# Fitting a minibinder to a fungal thioredoxin-like protein

A protein surface that mixes oily side chains with charged ones poses an awkward problem: a binder has to cover the former without stranding the latter away from water. This site, on a thioredoxin-like protein from Endogonales, sets aromatic and aliphatic residues among arginines and acids. Our binder is an 85-residue miniprotein.

Target sequence: MSFRDIVRLPILSIFHSPACSKSRATLAILERAIPTAGDPTVPRFRLDVVEYTKQPPTSTQLRLAAQYLGLQGEAVQAMLRPDAPKVRDVDEMIQVVGQDPARLERPIVVDWEGAKAVIGRPPERVEELIRERIEGKDE

Starting binder: NKYYPVDVALEVLEYKGEKLKKLKARNKKEYKKAAKKLKKELKKEVEKIENEEDFEEKAEKIIEELSFKYLPPSFAQVIVLRARR

All structures and binding outcomes here come from computation, not from measurement. Each trial mutates the template, meaning the best design so far, and is compared with it. Mutations always belong to the binder, and target residues are marked as such.

## Helix 1 and the target's first helix

Trial 1 is D7N+E11F. D7 rests on target F3, while E11 lies against target F3 and V7 and forms salt bridges with target R4 and R8. The binder's predicted grip loosens, so the template stays. F11 covers target F3, R4 and V7 but cannot pair with a charge, N7 only grazes target F3, and E18 loses its bridge to target R8. The missing charge pairs are a plausible cause.

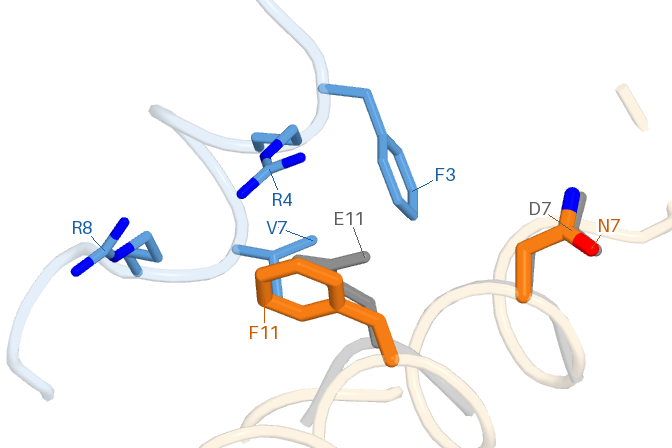
E11F and D7N near target F3, R4, V7 and R8, with old side chains gray, new ones orange and target residues blue. The close-ups each come from a single predicted structure, whose polar contacts are dashed; the text goes by what most predictions agree on, which may be fewer bonds.

Trial 2, E11D+Y15I+K19F, changes the same glutamate, a tyrosine lying against target R8, and a lysine that skims target E113 and D138. This variant is predicted to bind far less strongly and is dropped. D11 keeps both salt bridges but no longer covers target F3 and V7, and E18 again loses its bridge. Charge alone may not be enough at position 11, though the other mutations could share the blame.

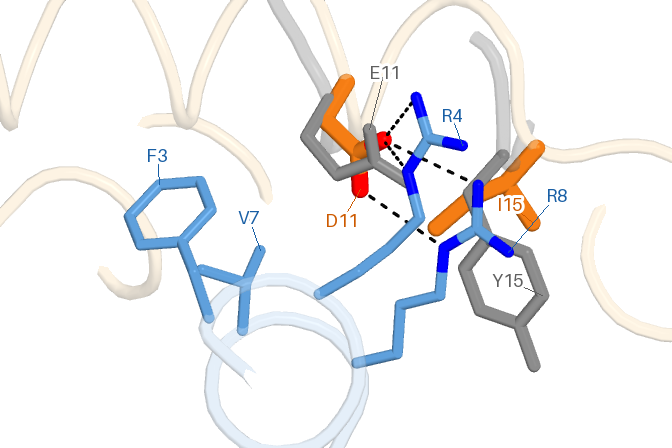
E11D and Y15I beside target F3, R4, V7 and R8.

Trial 3 is D7L+Y15S+F68A, at residues touching target F3, R8 and T60 respectively. The modeled complex suggests looser binding, and the template stands. L7 and S15 keep their partners, but A68 loses target T60. Removing two aromatic rings probably leaves less surface buried.

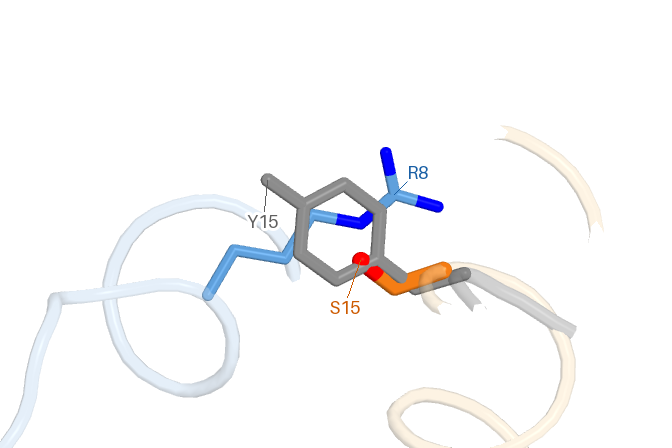
Y15S next to target R8.

## Across helices 1, 3 and 4

Trial 4 is D7F+E18Q+S74V. D7 touches target F3, E18 pairs with target R8, and S74 brushes target L64 and Y68. The predicted hold weakens sharply, and nothing is kept. F7 stays on target F3 and V74 makes only glancing contacts, while both Q18 and E11 lose their link to target R8. Leaving that arginine unpaired may cost more than a new bridge from K16 to target E113 repays.

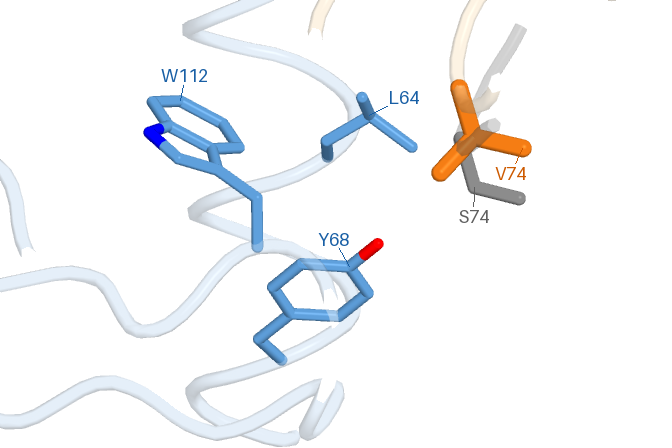
S74V near target L64, Y68 and W112.

Trial 5, Y4D+V8A+F68W, alters Y4 on target F3, V8 on target F3 and V7, and F68 on target T60. The variant appears to bind far more weakly in the prediction and is discarded. It has no reliable modeled position on the target, so its contacts cannot be read. Stripping hydrophobic cover from target F3 is one possible explanation.

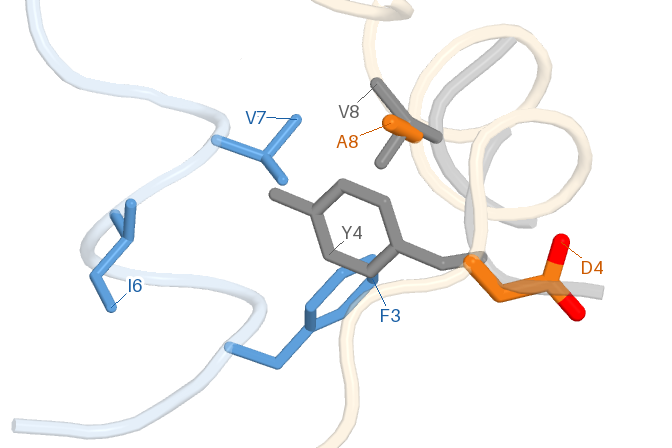
V8A and Y4D with target F3, I6 and V7.

Trial 6 is S74P alone, at the serine that brushes target L64 and Y68. Modeling suggests tighter binding, and this becomes the template. P74 settles against target L64, and L20 and L23 reach target E113, although E18 loses its bridge and K19 nears the like-charged target R133. Proline may help by adding nonpolar contact or by subtly repositioning the binder.

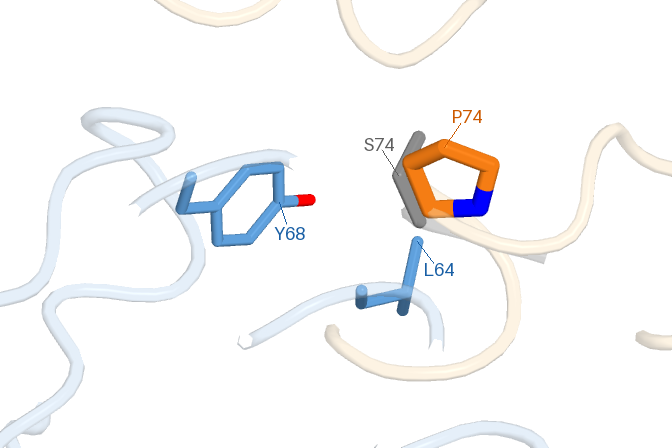
S74P beside target L64 and Y68.

Trial 7 makes only D7L, replacing the aspartate that rests on target F3. The predicted grip slackens greatly, so D7 stays. L7 scarcely meets the target's ring, and L20 and L23 leave target E113. Leucine beside phenylalanine sounds attractive, but in this template it seems to shift the binder without gaining useful contact.

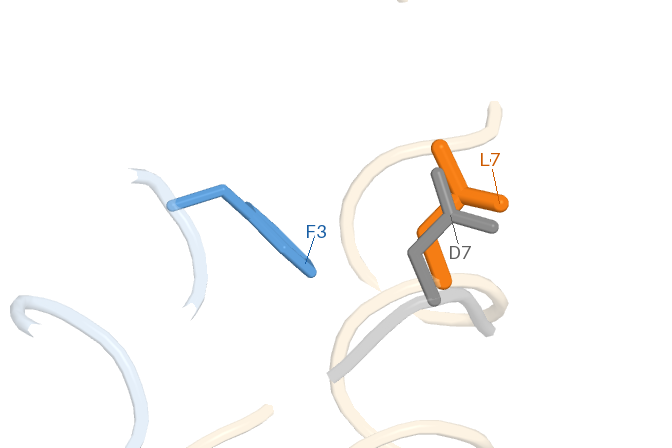
D7L next to target F3.

Trial 8 is V12S+L23K. V12 grazes target V7, and L23 lies against target E113. The variant is predicted to bind more strongly and takes over as template. S12 remains peripheral, while K23 hydrogen-bonds to the backbone of target D138. K19 moves away from target R133 and pairs with target E113, and Y4 and Y15 gain contacts with target I6 and V7 respectively. Better charge matching may explain the gain, but neither mutation can be credited alone.

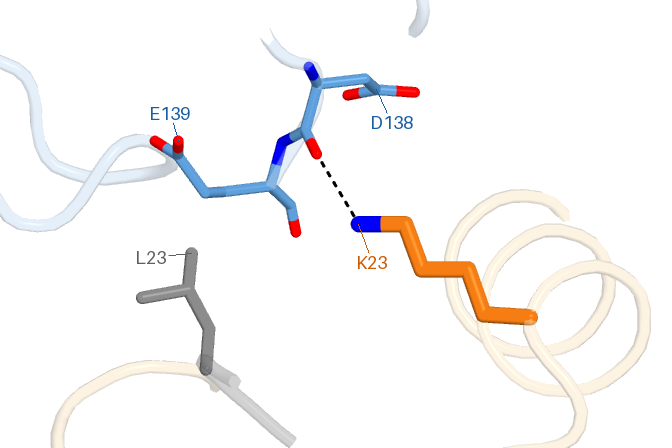
L23K near target D138 and E139, with the old binder laid onto the new pose.

## Helix 4 and its neighbors

Trial 9 is Y4F+P74L+R82T. Y4 touches target F3 and I6, and P74 touches target L64. R82 hydrogen-bonds to the backbone of target V7 and L9, lies against target V7 and I11, and pairs with target E113. The modeled complex points to much looser binding, and the template is unchanged. F4 keeps its contacts, but L74 only skims the surface. T82 touches target V7 and makes a backbone hydrogen bond to target R46, yet gives up the arginine's polar network, probably the larger loss.

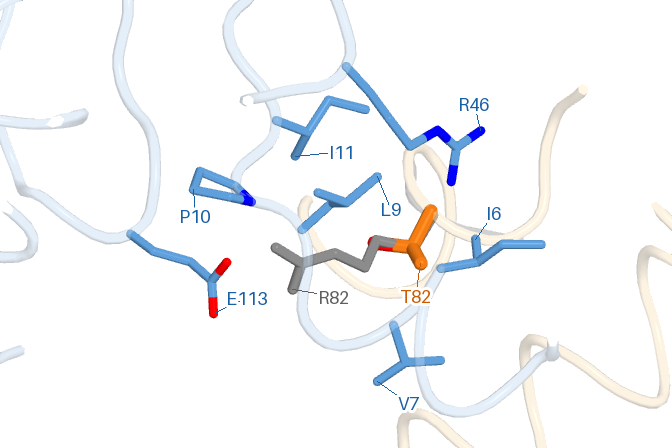
R82T among target I6, V7, L9, P10, I11, R46 and E113.

Trial 10, P74S, returns the proline on target L64 to serine. The predicted grip is about the same, and P74 stays. S74 makes only light contact with target L64, Y68 and W112. Proline's earlier advantage therefore seems to depend on the rest of the sequence.

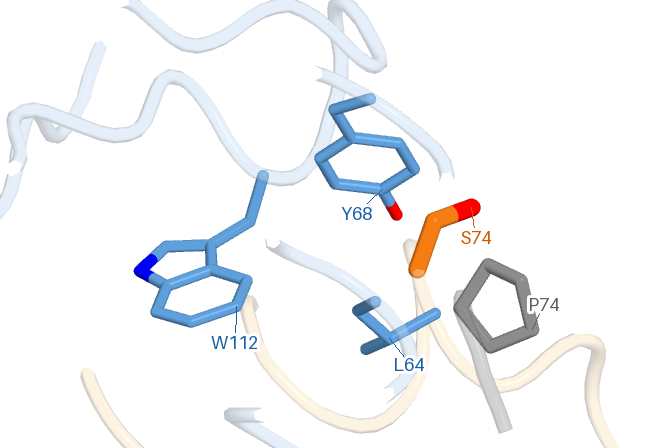
P74S near target L64, Y68 and W112.

Trial 11 is Y4N+S12F+R82Y, changing the tyrosine on target F3 and I6, the serine grazing target V7, and the well-connected arginine. Predicted binding is much weaker, and the variant is set aside. N4 loses contact, though binder Y3 steps in, and F12 meets target V7. Y82 retains the nonpolar contacts and the hydrogen bond to target L9, but cannot form the salt bridge. R84 also loses its backbone bond to target R46. Extra aromatic contact apparently fails to offset these losses.

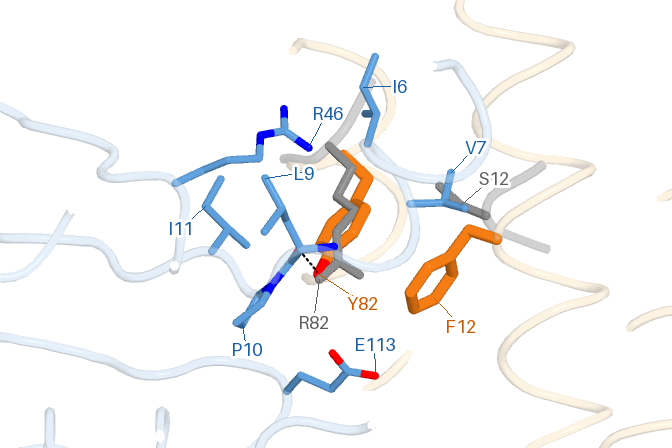
R82Y and S12F with target I6, V7, L9, P10, I11, R46 and E113.

## Around target R8, L64 and F3

Trial 12 is Y15A+E18D+K23R. Y15 covers target V7 and R8, E18 pairs with target R8 in this template, and K23 bonds to the backbone of target D138. The model suggests far looser binding, so none is kept. D18 bridges target R4 and R8, but A15 loses target V7 and R23 finds no lasting partner. Added salt bridges do not seem to replace the tyrosine's bulk and the lysine's hydrogen bond.

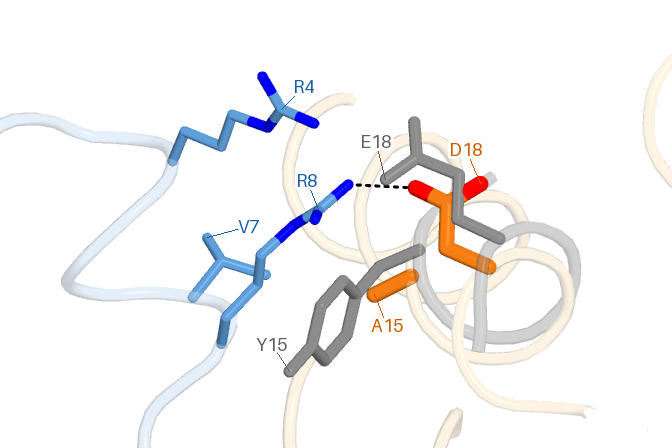
Y15A and E18D near target R4, V7 and R8.

Trial 13, F68M+P74D, changes the residues resting on target T60 and L64. The predicted hold stays much as it was, as does the template. M68 has no stable contact, and D74 just brushes target L64 and Y68. Both positions look fairly tolerant, although a regained bridge from E11 to target R8 could mask a cost.

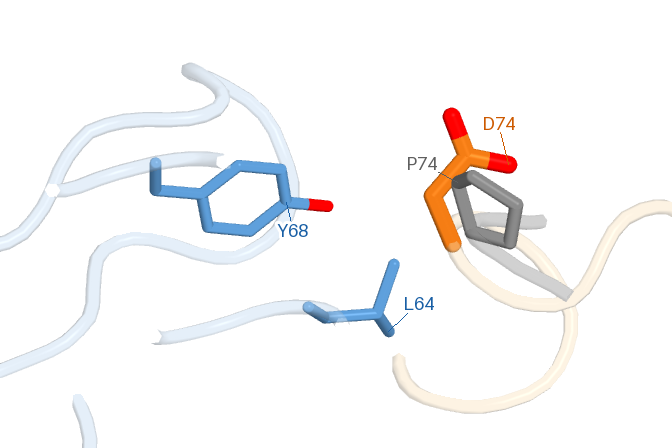
P74D beside target L64 and Y68.

Trial 14 is D7L+E60I+A83V. D7 touches target F3, whereas E60 and A83 have no persistent target contact. The variant is predicted to bind more strongly and becomes the template. L7 now sits against target F3, V8 regains target V7, and E11 pairs with target R8, while a few other contacts fade. I60 and V83 remain off the interface. Since D7L alone fared badly in an earlier template, its setting probably matters, but the contacts do not reveal which mutation is responsible.

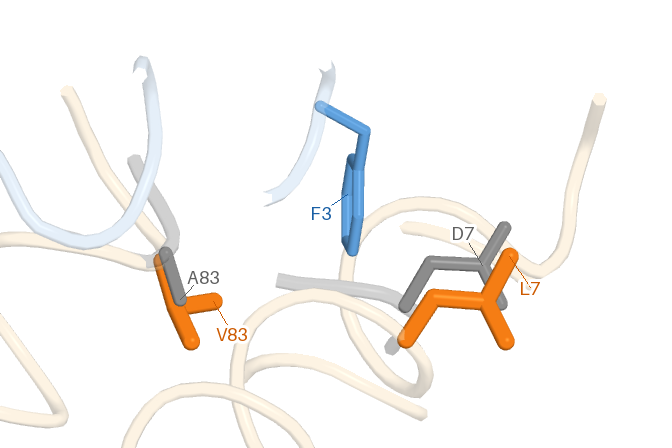
D7L and A83V, with target F3 shown.

## Charged partners and target W112

Trial 15 is E18F, replacing a glutamate paired with target R8. The modeled complex suggests looser binding, and E18 stays. F18 lies against target W112 and E113 instead, and K19 loses its bridge to target E113. The new ring contact seems a poor trade for the charge pairs.

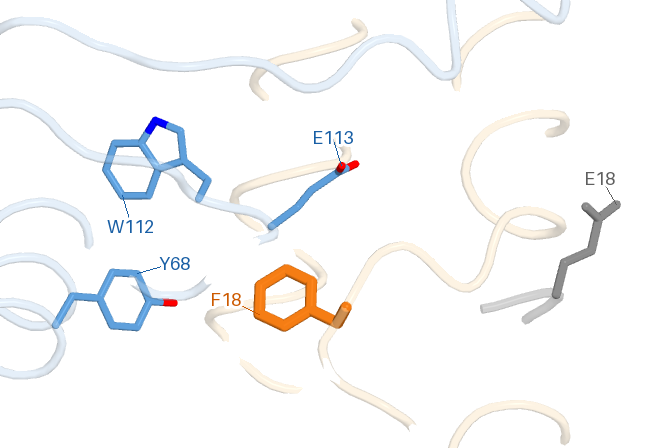
E18F near target Y68, W112 and E113, with the old binder laid onto the new pose.

Trial 16 is Y4V+Y15E+L81R, at residues lying against target F3, R8 and W112 respectively. The predicted grip falls away sharply, and the variant is dropped. The model cannot place it with confidence. Shrinking one large, mostly nonpolar side chain and putting charges in place of two others may remove too much packing at once.

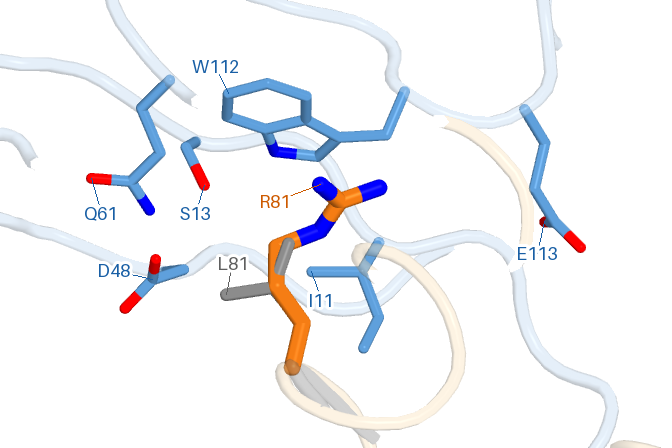
L81R with target I11, S13, D48, Q61, W112 and E113, with the variant laid onto the earlier design's pose.

Trial 17 is E11S. The glutamate lies along target F3, R4 and V7 and pairs with target R4 and R8. Binding is predicted to be far weaker, so E11 is retained. S11 hardly reaches target F3 and V7 and forms no salt bridges, and E18 loses its bridge too. Together with the earlier phenylalanine and aspartate variants, this suggests that position 11 needs both length and negative charge.

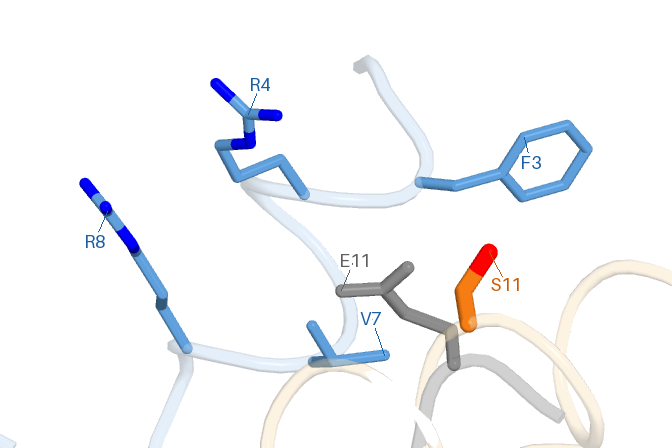
E11S beside target F3, R4, V7 and R8.

Trial 18 is K19H, at the lysine paired with target E113. Modeling suggests essentially unchanged binding, and K19 stays. H19 makes no consistent contact, so this bridge appears dispensable, perhaps because R82 also pairs with target E113.

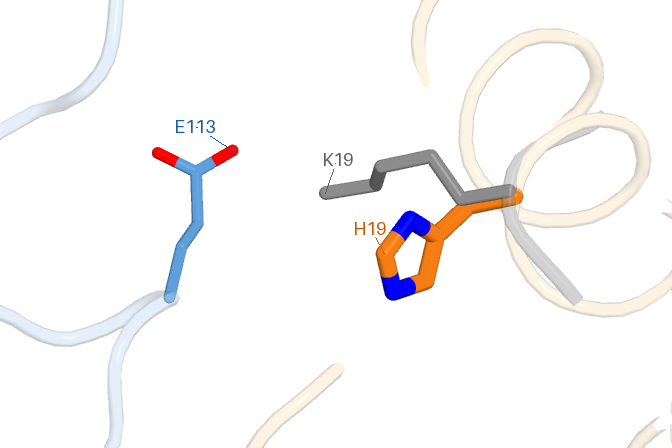
K19H near target E113.

## What this target wants

The best design comes from trial 14 and carries D7L+V12S+L23K+E60I+S74P+A83V. It is predicted to bind far better than the starting design, with a confidently modeled interface.

Final binder: NKYYPVLVALESLEYKGEKLKKKKARNKKEYKKAAKKLKKELKKEVEKIENEEDFEEKAIKIIEELSFKYLPPPFAQVIVLRVRR

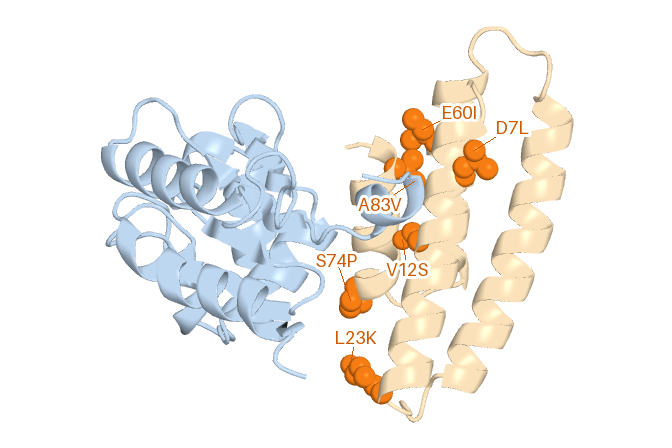
The final complex, with the target pale blue, the binder pale orange and side chains that differ from the start as orange spheres.

On helix 1, the predictions favor glutamate at position 11, long enough to cover target F3 and V7 while pairing with target R4 and R8. An acid at position 18 supports it. They also favor tyrosines at 4 and 15 and valine at 8 as cover for the same target helix, though those were only changed alongside other residues.

On helix 4, Q77, V78 and L81 surround target W112, and R82 ties the target's backbone to target E113. Arginine looks preferable there, although both replacements came with other mutations. Positions 19, 68 and 74 appear more forgiving, and leucine at 7 depends on context.

The predictions argue against shortening or neutralizing E11, trading the acids facing target R8 for aromatic rings, and stripping the nonpolar cover from target F3 and W112.